Mutating a helical minibinder against a 4Fe-4S Wbl-type protein

The binder covered a surface of the target, a 4Fe-4S Wbl-type domain-containing protein, where an acidic helical stretch adjoined loops bearing aromatic and charged side chains. All structures and binding effects described here were predicted by computation, and none was measured.

Target sequence: MPKHEWKDDALCLDYDTNLFFEKYEDDELLRPAIDKLCSMCPVSKMCFAVGVSQKEWGVWGGVYLEAGQLSKEFSKHKSKSDWANTWQRLTTEQ

Starting binder sequence: MSAKEILKKGRKVAERRRKHAKIIKKNLKEMSPMQILQMILRTLRSIINLIELAKEAAKKGEMSAKDFKELEKIIKELIKTINELIKLLKLKQ

Each trial mutated the baseline, the best design so far, and was compared with it. Mutations always refer to the binder.

Trial 1 combined p.Arg17Ala in the first helix with p.Glu30Met in the following loop. Arg17 had formed a salt bridge with target Glu25, and Glu30 had rested against target Lys55. The pair was predicted to be severely damaging. No reliable binding pose emerged, perhaps because both mutations removed a charge complementary to the target.

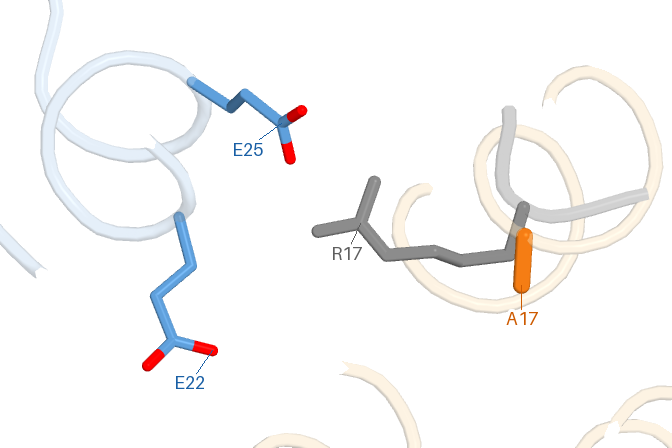
The p.Arg17Ala site near target Glu22 and Glu25, with the old side chain in gray, the new in orange and target residues in blue. These views use one predicted model apiece and draw its polar contacts as dashes; the text goes by what most predictions agree on, which may be fewer bonds.

Trial 2 introduced p.His20Trp in the first helix, where histidine had contacted target Trp57 and hydrogen-bonded to Glu66. This was predicted to be tolerated, with no clear gain, and was not retained. The larger ring kept both interactions and reached target Glu25 and Phe74, but binder Arg16 lost its packing against Glu25, possibly offsetting the benefit.

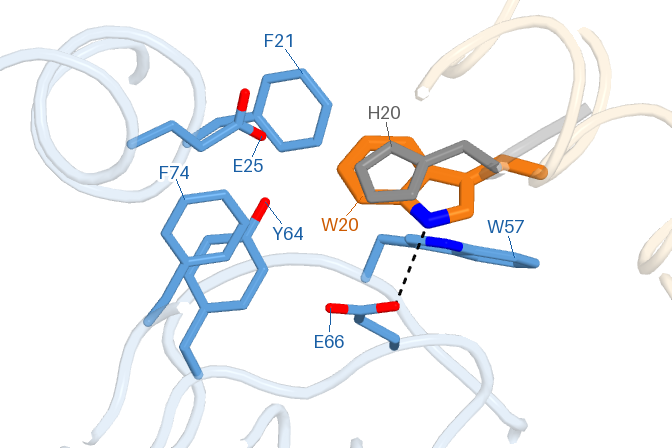
The p.His20Trp site with target Glu25, Trp57, Glu66 and Phe74.

In trial 3, p.Arg17Lys altered the partner of target Glu25. Although it preserved the charge, the mutation was predicted to be damaging. The complex could not be modelled with confidence, suggesting that arginine's reach or its broad guanidinium group mattered.

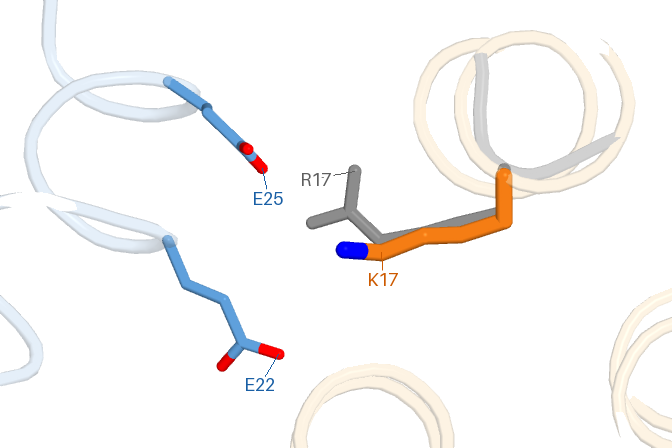
The p.Arg17Lys site with target Glu22 and Glu25.

Trial 4 paired p.Arg17Lys with p.Arg42Lys, changing both the bridge to target Glu25 and a second-helix residue that lay against target Phe21. The prediction was of severe damage, again without a dependable pose. The loss exceeded that from p.Arg17Lys alone, so lysine was probably a poor substitute at position 42 too.

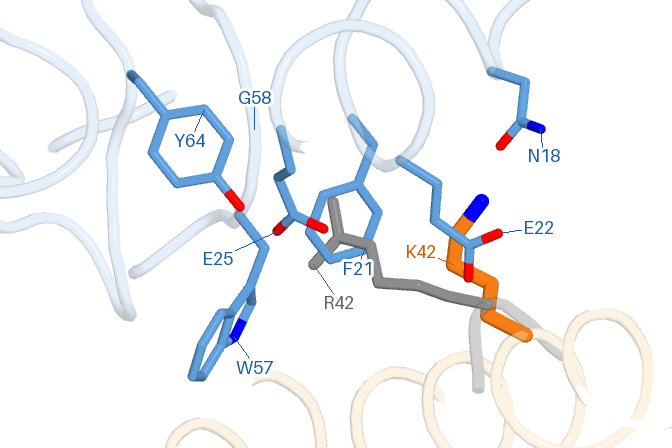
The p.Arg42Lys site near target Asn18, Phe21 and Glu22.

Trial 5 placed an aromatic ring at the same contact with target Phe21 through p.Arg42Phe. It was predicted to be damaging, and the binder's placement became uncertain. A rigid, neutral ring may have suited this acid-bordered site less well than a flexible, charged chain.

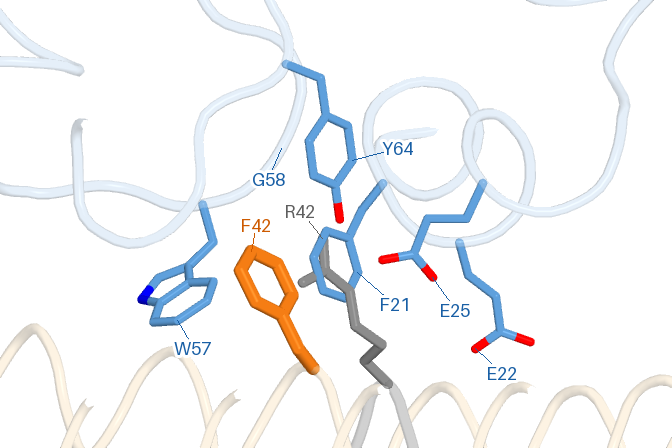
The p.Arg42Phe site near target Phe21, Glu22 and Trp57.

Trial 6 joined p.Arg17Glu, at the bridge to target Glu25, with p.Met31Arg, at a loop residue lying against target Lys55 and Trp57. Together they were predicted to be damaging. The binder shifted, leaving Glu17 only grazing target Phe21, while Arg31 bonded to the target's Gln54 backbone and paired with Glu56. Charge reversal beside an acidic patch was a plausible cause, although neither mutation was tested alone.

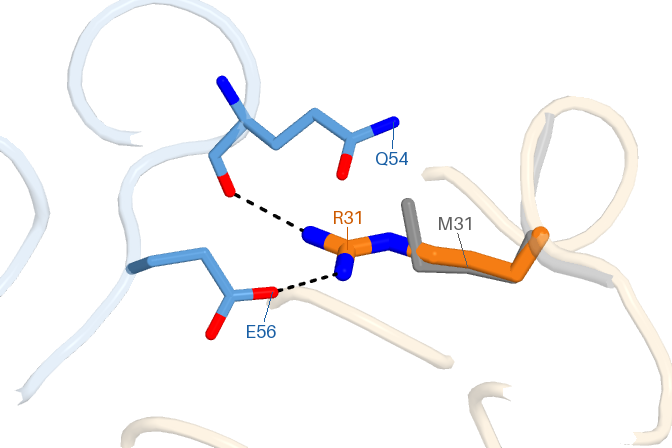
The p.Met31Arg site with target Gln54 and Glu56, with the old binder superimposed on the new pose.

In trial 7, p.Ile24Tyr enlarged a first-helix contact with target Trp57, and p.Arg42Met replaced the residue against target Phe21. This combination was predicted to be highly damaging. No credible pose remained to show whether crowding by tyrosine, loss of the arginine or both were responsible.

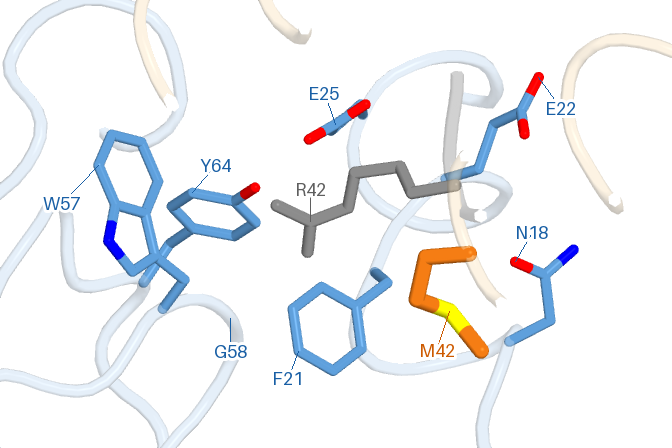
The p.Arg42Met site near target Phe21, Glu22 and Trp57.

Trial 8 made p.Lys9Thr and p.Arg16Gln in the first helix. Lys9 had paired with target Asp26, while Arg16 had bridged target Glu25 and Glu73 and leaned on Phe74. The mutations were predicted to be damaging. Thr9 made no lasting contact, Gln16 kept only Phe74, and binder Lys19 lost its bridge to target Glu66. Weaker electrostatic attraction was the likely explanation.

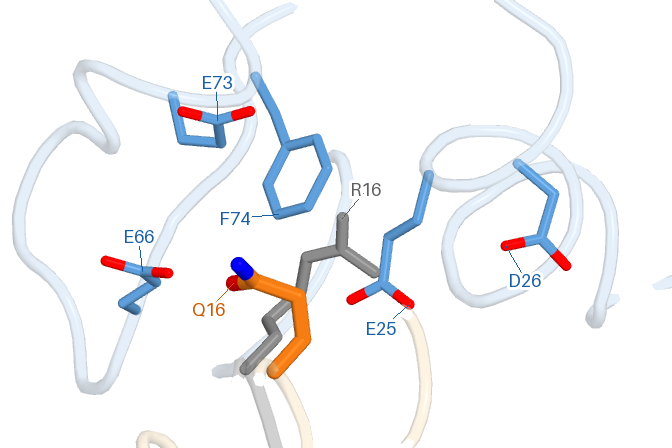
The p.Arg16Gln site near target Glu25, Glu73 and Phe74.

Trial 9 reversed the charge beside target Phe21 with p.Arg42Asp. This was predicted to be damaging and yielded no trustworthy pose. Aspartate probably offered too little surface to the ring and may have been repelled by nearby target Glu22.

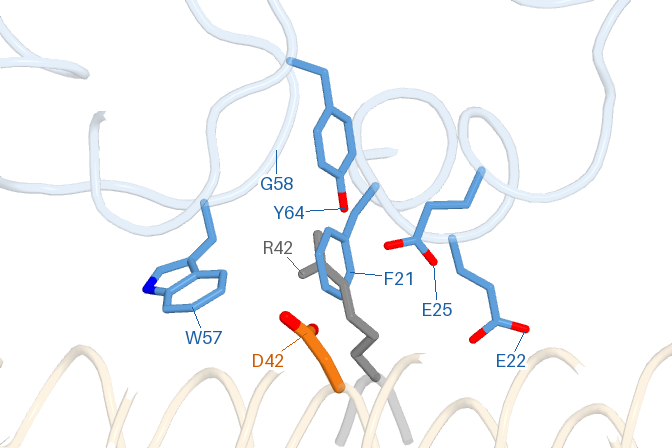
The p.Arg42Asp site near target Phe21, Glu22 and Glu25.

Trial 10 tested p.Arg16Tyr at the contact with target Glu25, Glu73 and Phe74. The substitution was predicted to be tolerated, leaving the baseline unchanged. Tyrosine hydrogen-bonded to Glu73 and packed against it and Phe74, apparently compensating for the lost salt bridges.

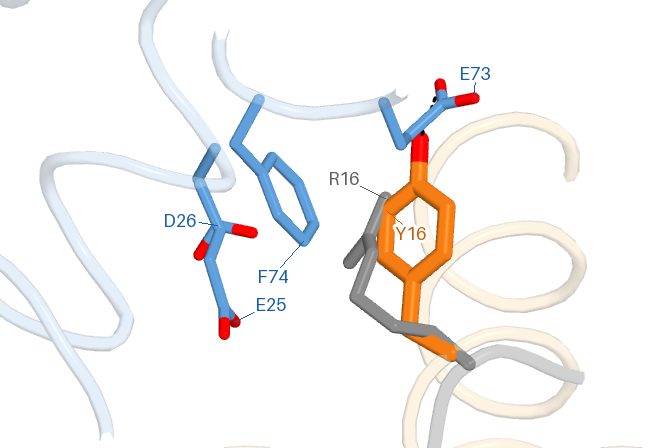
The p.Arg16Tyr site with target Glu73 and Phe74.

Trial 11 applied p.Lys9Leu and p.Arg16Glu, replacing the partners of target Asp26 and of Glu25, Glu73 and Phe74. A damaging effect was predicted. Leu9 still touched Asp26 but could not form a salt bridge, and Glu16 kept Phe74 but sat close to the like charges of target Glu66 and Glu73. Lost attraction and added repulsion may both have contributed.

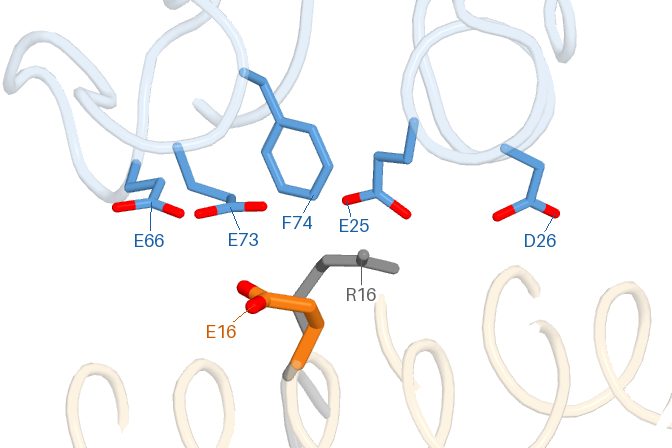
The p.Arg16Glu site with target Glu66, Glu73 and Phe74.

In trial 12, p.Arg45Thr shortened a second-helix residue that had hydrogen-bonded to target Asn18 and paired with Glu22. It was predicted to be tolerated but brought no improvement. Threonine merely brushed Asn18, yet binder Lys9 and Arg17 took up salt bridges with Glu22, which may have made Arg45 dispensable.

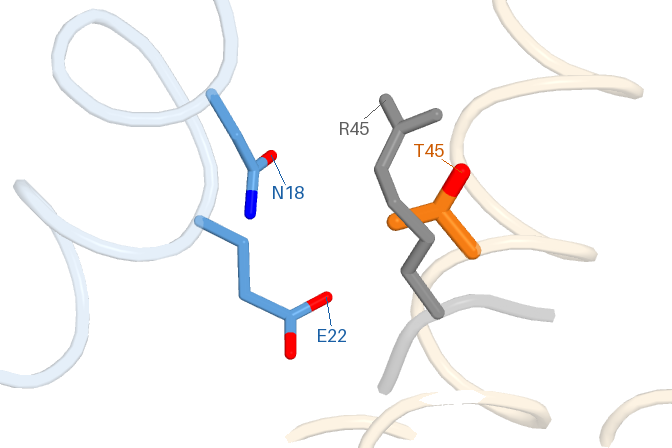
The p.Arg45Thr site with target Asn18 and Glu22.

Trial 13 introduced p.Met31Gln at the loop contact with target Lys55 and Trp57. The mutation was predicted to be advantageous, and this design became the baseline. Glutamine stayed against Trp57 while hydrogen-bonding to it and to the Lys55 backbone. Its amide probably satisfied polar groups that methionine could only cover.

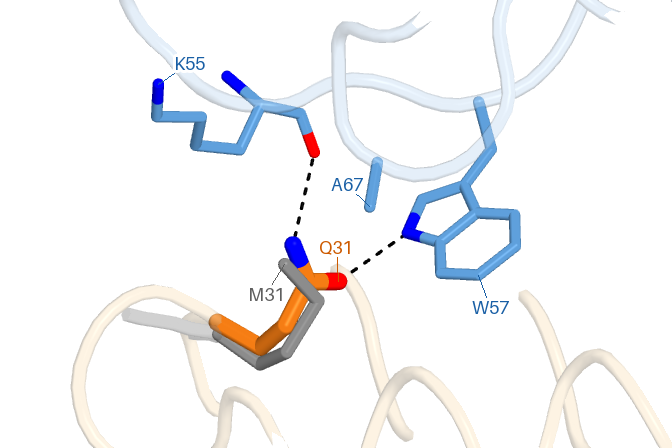
The p.Met31Gln site with target Lys55 and Trp57.

Trial 14 made p.Gln35Phe in the second helix, where glutamine had hydrogen-bonded to the target's Gln54 backbone and to Glu56. Predicted to be severely damaging, it left no well-defined pose. The bulky ring could not supply those bonds and may have crowded the site.

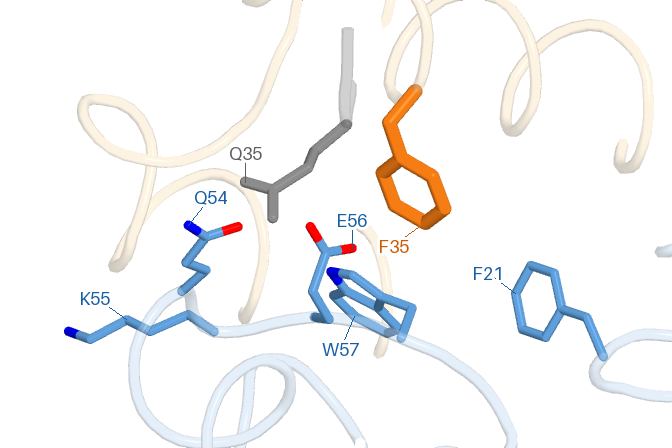
The p.Gln35Phe site near target Gln54, Lys55 and Glu56.

Trial 15 combined p.Lys19Arg with p.His20Trp in the first helix. Both original residues had engaged target Glu66, and histidine had also touched Trp57. The pair was predicted to be tolerated and was not kept. Arg19 bridged target Glu66 and Glu73, and Trp20 spread across Glu25, Trp57, Tyr64, Glu66 and Phe74. These added contacts did not explain the lack of gain.

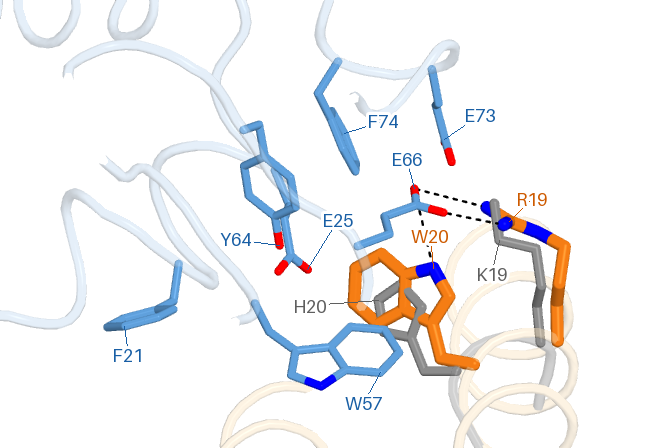
The p.Lys19Arg and p.His20Trp sites with target Trp57, Tyr64, Glu66, Glu73 and Phe74.

In trial 16, p.Ser46Arg lengthened a second-helix residue that had no stable contact with the target. It was predicted to be tolerated, and the baseline stood. Arg46 lay against target Glu22 and bridged Glu25 and Asp26, but binder Lys9 and Arg45 lost packing on the same patch, suggesting an exchange of contacts.

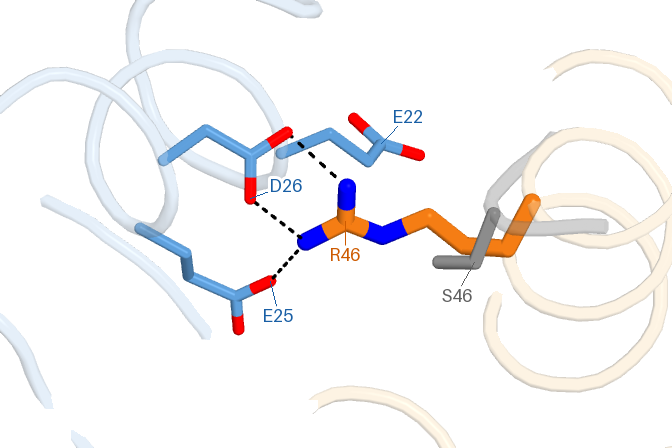
The p.Ser46Arg site with target Glu22, Glu25 and Asp26.

Trial 17 made p.Ile75Leu in the third helix, away from the interface. The change was predicted to be neutral and was not adopted. Leucine likewise made no steady contact with the target, and probably filled much the same space.

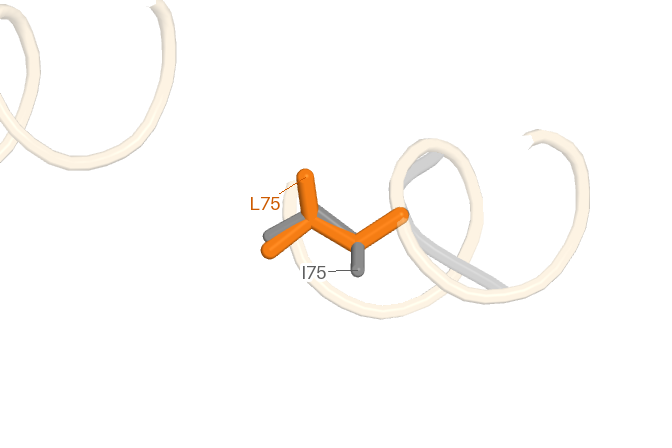
The p.Ile75Leu site, with no target residue close enough to be drawn.

Trial 18 isolated p.Lys19Arg at the salt bridge to target Glu66. This was predicted to be tolerated, without displacing the baseline. Arginine also reached target Glu73, but an extra ion pair may have been worth little in competition with water.

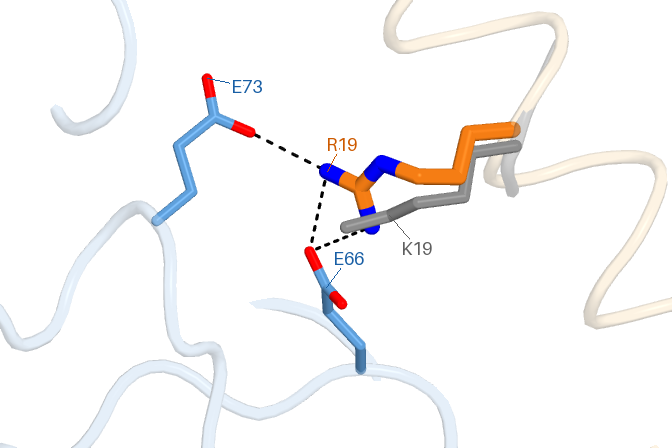
The p.Lys19Arg site with target Glu66 and Glu73.

Trial 19 brought together p.His20Trp, at the contact with target Trp57 and Glu66, and p.Ser46Arg, where serine had made no steady contact. The combination was predicted to be advantageous and became the baseline. Trp20 packed against target Glu25, Trp57, Tyr64, Glu66 and Phe74, though without the hydrogen bond to Glu66. Arg46 bridged target Glu25 and Asp26, and binder Arg42 gained bonds to target Asn18 and Glu22, while Arg16 lost its bridge to Glu25. Neither mutation had helped in earlier trials, so the gain may have depended on their settling the interface together.

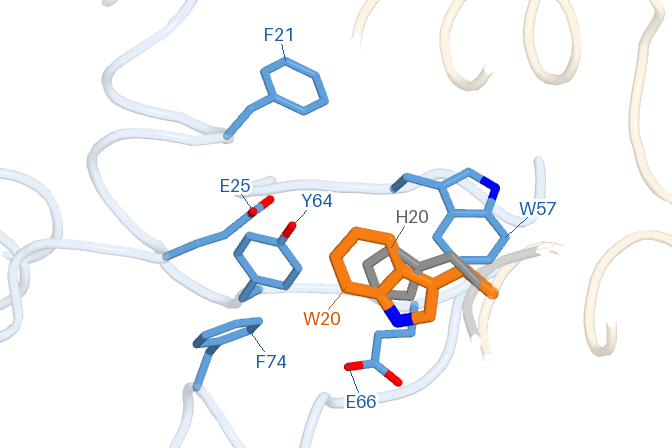
The p.His20Trp site with target Glu25, Trp57, Tyr64, Glu66 and Phe74.

The best design overall carried p.His20Trp, p.Met31Gln and p.Ser46Arg. It was predicted to be greatly improved over the starting binder, with a confidently modelled interface.

Final binder sequence: MSAKEILKKGRKVAERRRKWAKIIKKNLKEQSPMQILQMILRTLRRIINLIELAKEAAKKGEMSAKDFKELEKIIKELIKTINELIKLLKLKQ

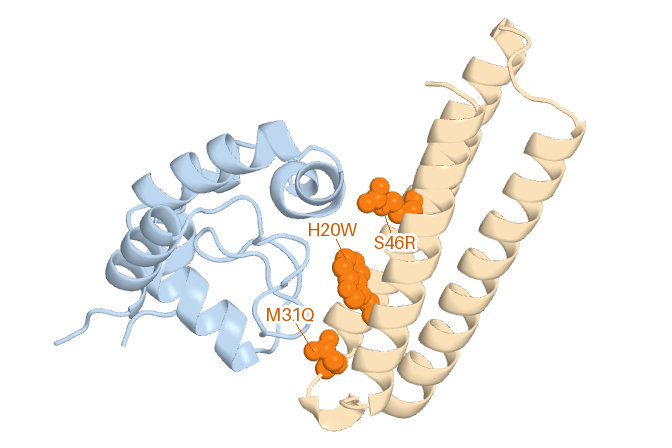
The final complex, with the target in pale blue, the binder in pale orange and the side chains that differ from the start as orange spheres.

The predictions favored a binder that met the target's acidic stretch of Glu22, Glu25 and Asp26 with positive charge, particularly arginine at positions 17 and 42, the latter also covering target Phe21. Arginine at 46 helped when accompanied by tryptophan at 20, which lay among target Trp57, Tyr64 and Phe74. Binder Ile23, Ile24 and Met39 supplied nonpolar packing around Trp57, while glutamines at 31 and 35 hydrogen-bonded to the target segment from Gln54 to Trp57. Position 16 accepted arginine or tyrosine, position 19 accepted lysine or arginine, and position 45 could be shortened to threonine. The predictions argued against replacing Arg17 or Arg42, even with lysine, against stripping charge from positions 9 and 16 together, against placing acids opposite the target's own, and against a bulky nonpolar ring at position 35.